The target is a ribonuclease H from Cyanobacteriota, possibly just one domain of it, and the binder is an antibody Fv with a heavy chain (HC) and a light chain (LC). All structures and outcomes here come from computation, not measurement.

Target sequence: MNETTNELVENMPREQRVGQLRNLIETLHIADEVANKGYLITSSELADLMDINASAVTSRGDHWVWRNWVVSRVRREGNQSAIRFC

Starting design: VH: QVQLPESGPRLVKPSETLSLTCSVSGESINSSSYAWTWIRQHPGKGLEWIGNIDHTGNTNYSPSLKTRLTISIDTSKNQFYLRLNSATAADTAVYYCARALILEYDDRKIPIGIDVWGQGTTVTVSS VL: DIVMTQSPLSLPVTPGEPASISCRSSQSVMSEYGVNFLDWYLQKPGQSPQLLIYLGKIRASGVPDRFSGSGSGTYFTLKISRVEAEDVGVYYCMQSFQTPSTFGQGTKVEIK

Predicted structure:
């Protein structure tokens, strides 16, 4: 019954699970700061923040929802994009 | 600079088909970034959404007009079209073509903010 | 259909002063992720409408920062921090949460 988490996460020691939660919280704080300050970040920086491949970011449309934010491509520059959070 | 001029007959007789063309310039209509939209404004009144179409031909129609309404697209001509059958005096309005942003929401593509509008063309339905 | 109701319907303003327009929907236009499908448009005299704000709070490209949108769910506000003469016209809210998309009846802003 691993419907909400993968099996590896459920089998981890509590200290490792708390450490992963701290990393998540840090990621959410970064995203919130980017949104609140109106910073632009690159598509590769966004991929790093989300811990996914850059191709997963660049294959998205110009506006899409990630967690509590709308992620928008402001302009394209070759294989990179300038990204805004809202 | 993107422009969306509307064209078509200004006078339509009752029961005939209202047909308009939107000619998109300054960008390709063959893009997954946008939905192509028709809106109208009745004399002295507010705005009414008619429907939209994406570059693949997928449409959404106002339910009140759906049985009479066809929106189509020709990416090779960079144009999209409005056809409203069985016109009545209630169809008299200024018609706008417009470009809507697309939000990817889960697995769906939802037209949102209408960021570029044509200049509008007045269509009168009168005998 | 979701009915959008604007208030006031007429808003005389003095340049340099703030202005505020409200928009109420007959049912929520907010998704389960908290995204509000609510836009604001301005139609200046003799012109086509232009987008000011989308998704409740995001300013469209080229829109001055004196315009701001706020609100959630069923109640939304457009604010102009310092009205300029060029801001006159009819303001419309619109929801795109449910088909058909629907507009408010408009708020006419004019210099008194």
């Amino acid at each position: 019954m691993n419907e909400t988490t993968n099996e590896l996460v459920e089998n981890m020691p509590r200290e490792q699970r708390v450490g992963q939660l701290r990393n998540l919280i840090e990621t959410l704080h970064i995203a919130d700061e980017v949104a609140n300050k109106g910073y632009l970040i690159t598509s590769s920086e966004l991929a790093d923040l989300m811990d996914i491949n850059a191709s997963a970011v660049t294959s998205r449309g110009d506006h899409w929802v990630w967690r509590n934010w709308v992620v928008s491509r402001v302009r394209r520059e070759g294989n990179q994009s300038a990204i805004r959070f809202c | 600079q993107v422009q969306l001029p509307e064209s078509g007959p200004r006078l339509v007789k009752p029961s005939e088909t209202l047909s308009l063309t939107c000619s998109v310039s300054g960008e390709s209509i063959n893009s997954s970034s946008y939905a192509w939209t028709w809106i109208r404004q009745h004399p002295g009144k507010g705005l009414e959404w008619i429907g939209n179409i994406d570059h693949t031909g997928n449409t959404n129609y106002s339910p009140s007009l759906k049985t009479r309404l066809t929106i189509s697209i020709d990416t090779s001509k960079n144009q999209f079209y409005l056809r409203l059958n069985s016109a009545t005096a209630a169809d008299t309005a200024v018609y706008y073509c417009a470009r809507a942003l697309i939000l990817e929401y889960d697995d769906r593509k939802i037209p949102i903010g209408i960021d570029v509008w044509g200049q509008g063309t007045t269509v009168t339905v009168s005998s | 259909d979701i009915v959008m109701t604007q208030s006031p319907l007429s808003l005389p303003v003095t340049p340099g002063e703030p202005a505020s327009i409200s928009c109420r929907s007959s049912q929520s236009v907010m998704s389960e992720y908290g995204v509000n499908f609510l836009d604001w448009y301005l139609q200046k005299p003799g012109q086509s409408p232009q987008l000011l704000i989308y998704l409740g709070k995001i300013r469209a490209s080229g829109v001055p920062d004196r315009f701001s949108g706020s609100g959630s769910g069923t109640y939304f506000t457009l604010k102009i921090s310092r009205v300029e003469a060029e801001d006159v016209g009819v303001y419309y809210c619109m929801q795109s949460f449910q088909t058909p998309s629907t507009f408010g009846q408009g708020t006419k802003v004019e210099i008194k």

The target's site comprises strand residues His63, Trp64, Val65, Val70 and Cys86, and loop residues Arg60, Gly61, Asp62, Arg67 and Asn68. At the start, HC Glu104 in CDR-H3 forms a salt bridge with target Arg60 and pairs backbone to backbone with His63 and Val65. Numbering is sequential along each chain, not by an antibody scheme. Each variant is built on and compared with the incumbent, the best design so far.

## Variant 1

What does LC Leu55Pro do in CDR-L2?

Result: It is predicted to be damaging. Leucine rests against target Val70, whereas the proline variant cannot be placed reliably. Proline is shorter and restricts the backbone, and either property could unsettle this nonpolar contact.

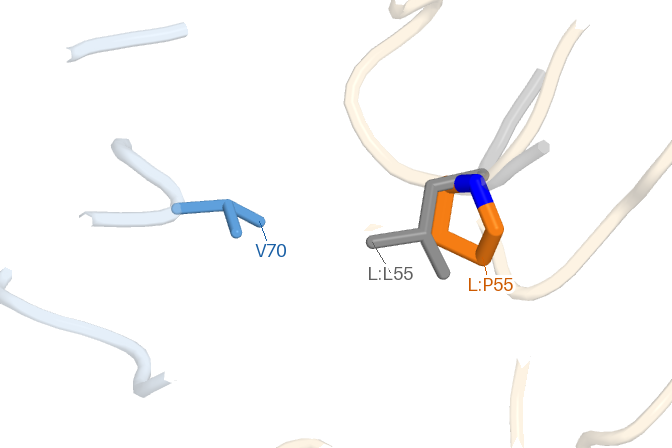
LC Leu55Pro near target Val70, with the old side chain gray, the new one orange and the target blue. Throughout, dashed lines are the polar contacts of just the one model drawn; the text counts only contacts that most of the models share.

## Variant 2

Does the extra carbon of LC Val35Ile matter in CDR-L1?

Result: The substitution is predicted to be advantageous and enters the incumbent. Valine only grazes target Val65, while isoleucine packs against it, and HC Leu103 gains contact with target Val70. The longer side chain probably fills a hydrophobic gap.

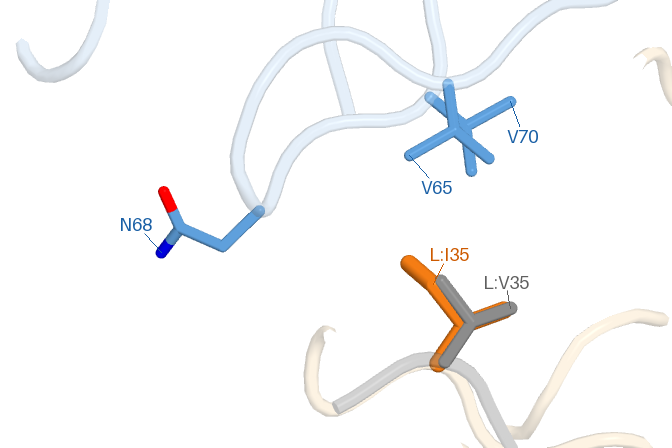
LC Val35Ile with target Val65, Asn68 and Val70.

## Variant 3

How does an aromatic ring fare in LC Leu55Phe?

Result: This variant is predicted to be damaging. Phenylalanine still meets target Val70, which gains LC Ile35 as a partner but loses LC Ile58. The ring may fit among its neighbors less comfortably than leucine.

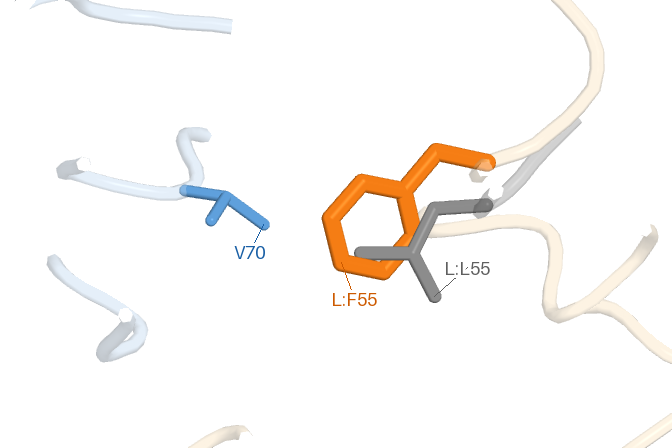
LC Leu55Phe beside target Val70.

## Variant 4

What follows from HC Leu101Pro in CDR-H3?

Result: The prediction is that it is damaging. Leucine lies against target His63, which proline only brushes. HC Ile112 moves onto that histidine, and LC Ile35 replaces LC Ile58 on target Val70, but this rearrangement apparently fails to compensate.

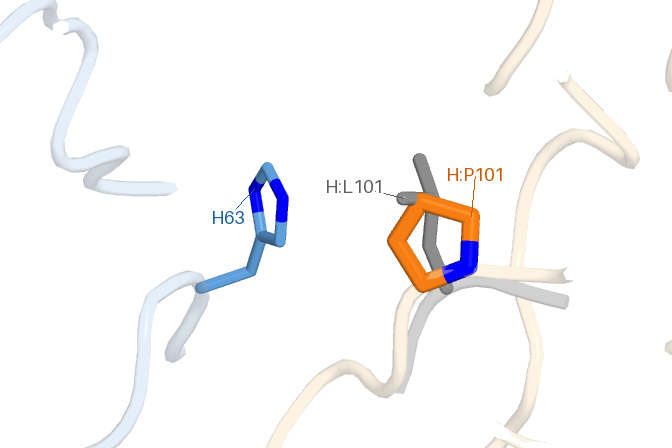
HC Leu101Pro beside target His63.

## Variant 5

How does a polar ring behave in LC Leu55His?

Result: It is predicted to be severely damaging. Leucine's contact with target Val70 gives way to a complex with no dependable arrangement. A valine side chain offers histidine no hydrogen-bond partner, which may add to a poor fit.

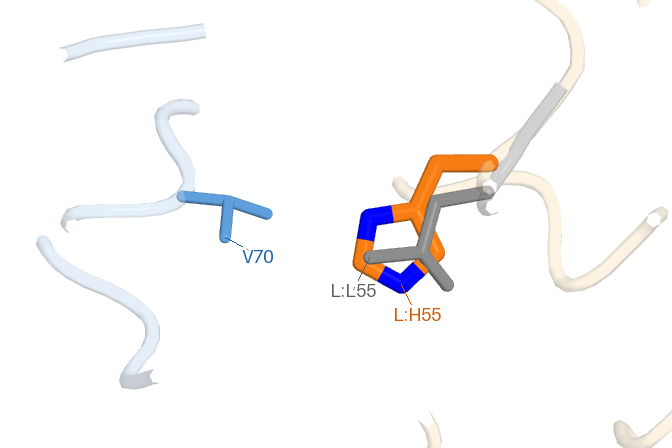
LC Leu55His laid onto the incumbent's pose, near target Val70.

## Variant 6

What happens with LC Tyr54Arg in the framework?

Result: The change is predicted to be tolerated, with no clear gain, so the incumbent stays. Tyrosine skims target His63 and Arg84, while arginine has no lasting contact. LC Tyr33 shifts from target Val65 to Arg67 and Asn68, and LC Ile35 reaches Asn68. These gains may offset LC Leu55 and Ile58 leaving target Val70.

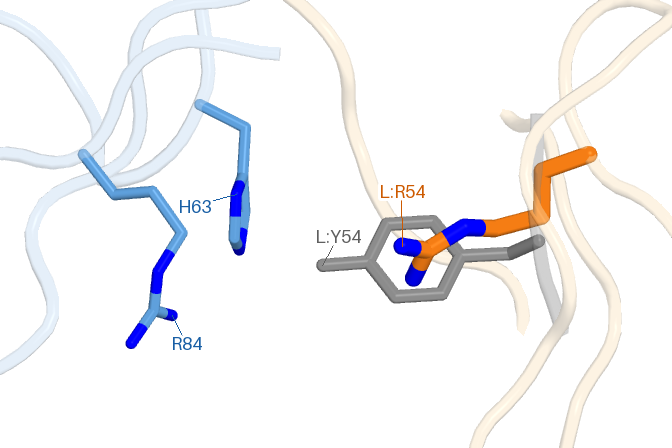
LC Tyr54Arg with target His63 and Arg84.

## Variant 7

What do two amides bring to CDR-H1 in HC Ser31Asn+Ser33Asn?

Result: Together they are predicted to be advantageous, and both are carried forward. HC Ser33 hydrogen-bonds to target Asp62; asparagine bonds to that residue's backbone and also packs against it. Position 31 has no persistent contact either way. This suggests position 33 matters more, but neither substitution is tested alone.

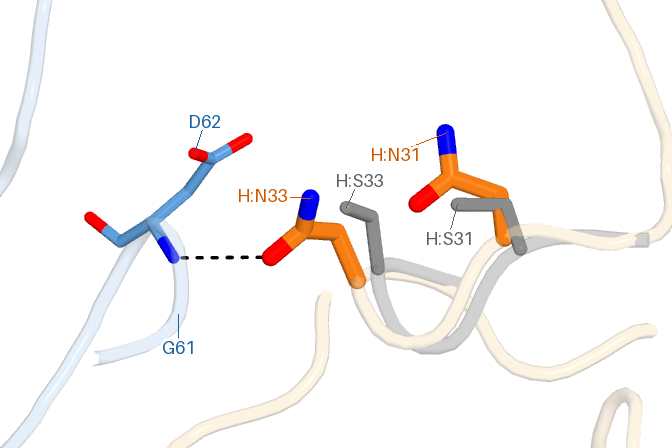
HC Ser31Asn+Ser33Asn with target Gly61 and Asp62.

## Variant 8

Where does LC Leu55Trp take the design?

Result: Tryptophan is predicted to be severely damaging. No trustworthy pose emerges, where leucine sat against target Val70. Given the proline, phenylalanine and histidine results, this position seems to favor leucine's branched, aliphatic shape.

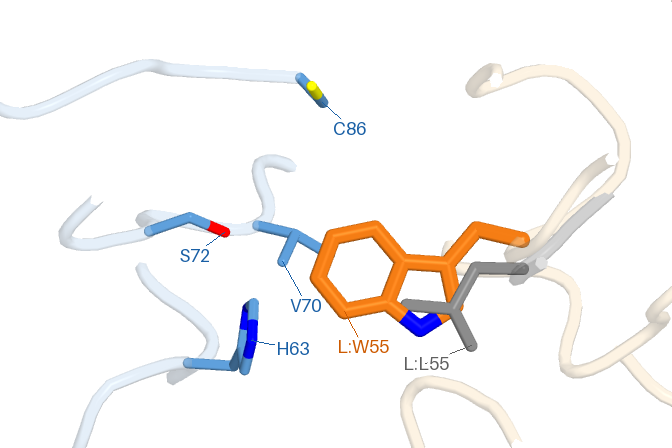
LC Leu55Trp laid onto the incumbent's pose, with target His63, Val70, Ser72 and Cys86.

## Variant 9

What is the effect of HC Ile102Tyr in CDR-H3?

Result: This substitution is predicted to be damaging. Both side chains make only glancing contact with target His63, and LC Ile58 loses target Val70. The local contacts do not explain the outcome.

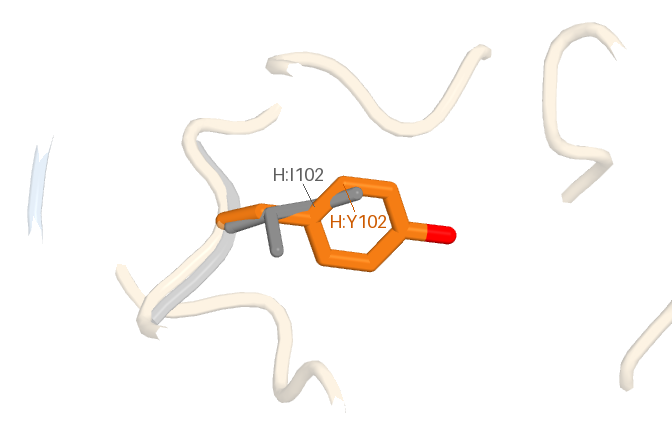
HC Ile102Tyr, with no target residue close enough to be drawn.

## Variant 10

How does HC Tyr34Thr+Leu103Tyr fare, spanning CDR-H1 and CDR-H3?

Result: The pair is predicted to be severely damaging. In the incumbent, HC Tyr34 grazes target Asp62, and HC Leu103 nestles against target His63, Trp64, Val65 and Val70. The variant has no reliable pose. Tyrosine may crowd that central spot, though the threonine could also contribute.

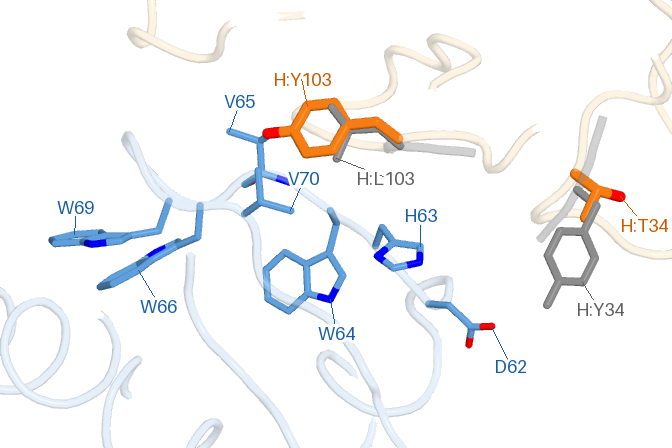
HC Tyr34Thr+Leu103Tyr laid onto the incumbent's pose, with target residues including Asp62, His63, Trp64, Val65 and Val70.

## Variant 11

What about an uncharged polar side chain, LC Tyr54Gln?

Result: Glutamine is predicted to be damaging. Tyrosine's faint contact with target His63 disappears, as does the packing of HC Glu104 on target Arg60, LC Tyr33 on Val65 and LC Leu55 on Val70. New contacts with target Asp62, Asn68 and Trp69 seem insufficient. Since arginine also loses touch here yet is tolerated, the cost is probably indirect.

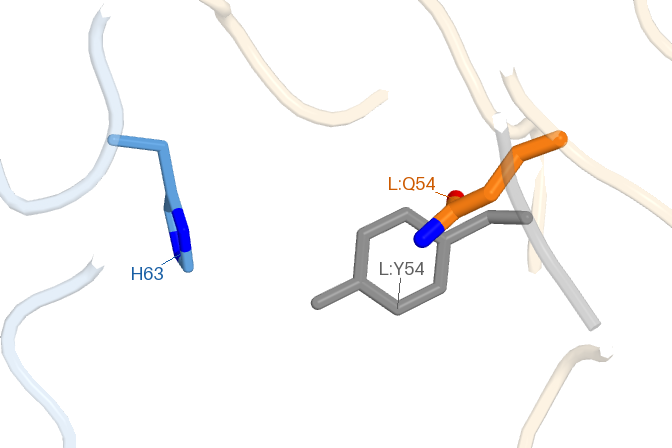
LC Tyr54Gln near target His63.

## Variant 12

What does a positive charge do in CDR-L1, through LC Tyr33Arg?

Result: It is predicted to be advantageous, making this variant the incumbent. Tyrosine leans on target Val65, whereas arginine hydrogen-bonds to the backbone of target Arg67. A long, flexible, polar residue plausibly suits this loop. HC Glu104 stops packing against target Arg60 but keeps the salt bridge.

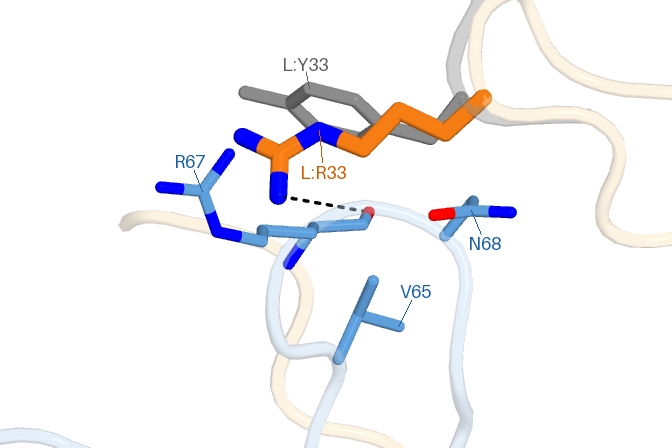
LC Tyr33Arg with target Val65, Arg67 and Asn68.

## Variant 13

How does the combination HC Asn33Thr+Leu103Phe perform?

Result: The two together are predicted to be severely damaging. Threonine still touches target Asp62 but lacks asparagine's hydrogen bond to its backbone. Phenylalanine keeps leucine's contacts with target His63, Trp64 and Val65 and adds Val70. The lost bond, the ring's bulk or both could be responsible.

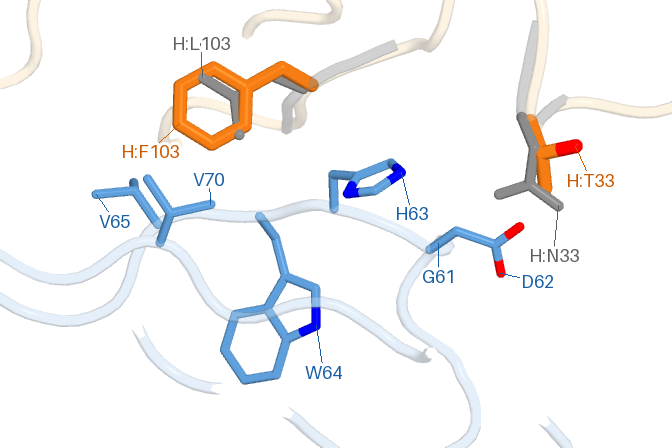
HC Asn33Thr+Leu103Phe with target Gly61, Asp62, His63, Trp64, Val65 and Val70.

## Variant 14

What comes of two smaller residues, LC Arg33Gly+Ile58Val?

Result: Shrinking both is predicted to be damaging. Arginine's bond to target Arg67 is replaced by one from glycine's backbone to target Asn68. In CDR-L2, valine keeps isoleucine's contact with target Cys86 but loses Val70, which HC Leu103 now meets. Lost reach at either position may explain the decline.

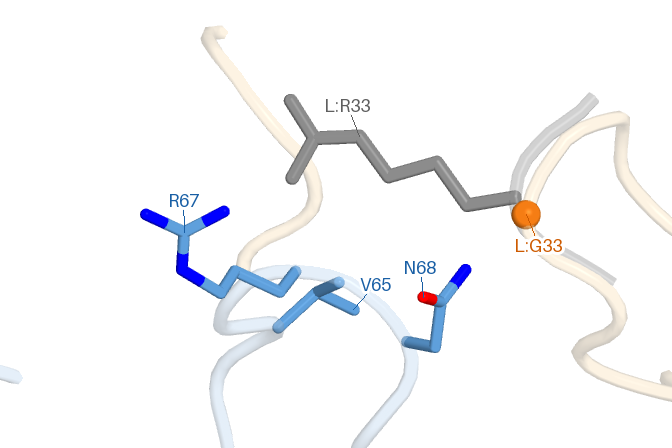
LC Arg33Gly with target Val65, Arg67 and Asn68.

## Variant 15

What does HC Leu103Trp do on its own?

Result: It is predicted to be severely damaging. Leucine fits against target His63, Trp64 and Val65, but tryptophan leaves the binding pose uncertain. This single substitution supports the inference that space here is limited, consistent with the tyrosine and phenylalanine variants.

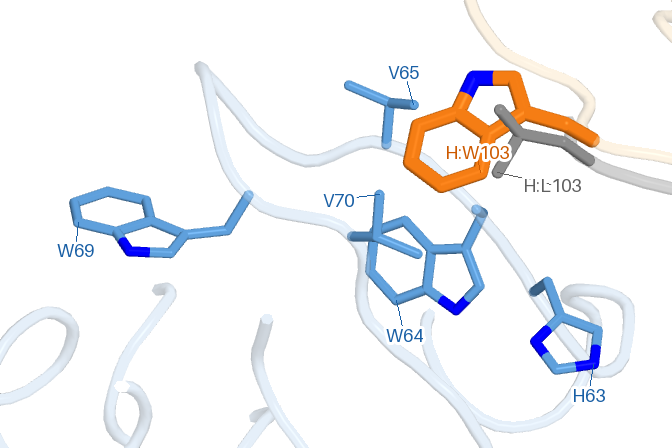
HC Leu103Trp laid onto the incumbent's pose, with target His63, Trp64, Val65, Trp69 and Val70.

## Variant 16

How does CDR-L1 respond to LC Arg33Trp+Ile35Thr?

Result: This pairing is predicted to be severely damaging. Tryptophan exchanges the bond to target Arg67 for packing on Val65. Isoleucine covers target Val65 and Val70, while the smaller, polar threonine only skims Val70, where HC Leu103 also replaces LC Ile58. Both substitutions remove contacts associated with earlier gains, but their shares cannot be separated.

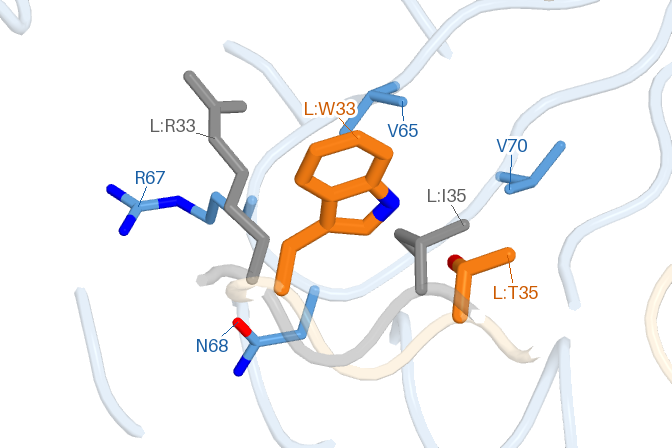
LC Arg33Trp+Ile35Thr with target Val65, Arg67, Asn68 and Val70.

## Variant 17

What does a larger ring do in CDR-H3, with HC Tyr105Trp?

Result: The substitution is predicted to be damaging. Both rings lie against target Val65, while target Val70 gains HC Leu103 and loses LC Ile58. The extra bulk finds no new partner and may nudge the interface, though the contacts give no clear cause.

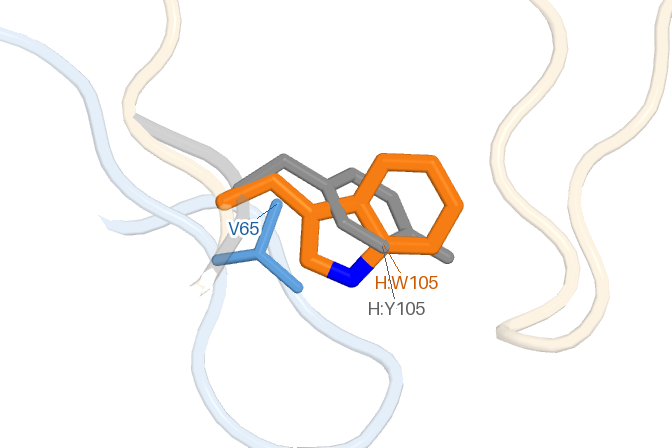
HC Tyr105Trp beside target Val65.

## What this target wants

The best design is variant 12, carrying HC Ser31Asn+Ser33Asn and LC Tyr33Arg+Val35Ile. It is predicted to be far better than the start, with moderate confidence in the modelled interface.

Final design: VH: QVQLPESGPRLVKPSETLSLTCSVSGESINNSNYAWTWIRQHPGKGLEWIGNIDHTGNTNYSPSLKTRLTISIDTSKNQFYLRLNSATAADTAVYYCARALILEYDDRKIPIGIDVWGQGTTVTVSS VL: DIVMTQSPLSLPVTPGEPASISCRSSQSVMSERGINFLDWYLQKPGQSPQLLIYLGKIRASGVPDRFSGSGSGTYFTLKISRVEAEDVGVYYCMQSFQTPSTFGQGTKVEIK

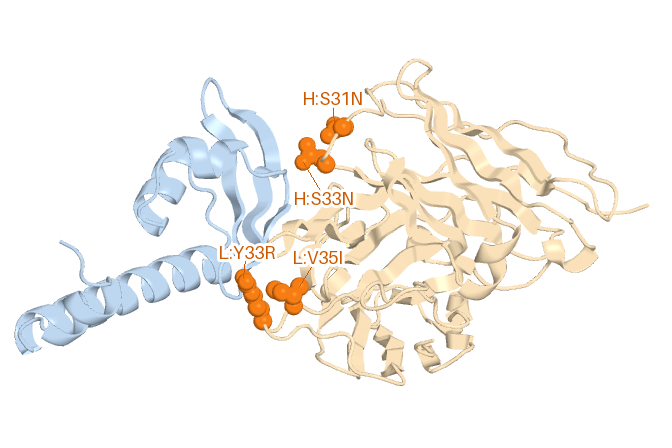
The whole final complex, with the target pale blue, the binder pale orange and side chains that differ from the start as orange spheres.

The predictions favor aliphatic side chains over the target's strands: HC Leu101 on His63, HC Leu103 on His63, Trp64 and Val65, LC Ile35 on Val65 and Val70, LC Leu55 on Val70, and LC Ile58 on Val70 and Cys86. Tyrosine is preferred to tryptophan at HC 105, beside target Val65.

At the target's loops, they favor polar residues that reach the backbone, with HC Asn33 at Asp62 and LC Arg33 at Arg67. HC Glu104 supplies the salt bridge to target Arg60 and hydrogen bonds to the backbone of Gly61, His63 and Val65, though no variant tests its replacement.

They disfavor rings at LC 55, tryptophan and probably other aromatics at HC 103, proline at HC 101, and tyrosine at HC 102. Within the hydrophobic patch, a close aliphatic fit appears to count for more than added bulk.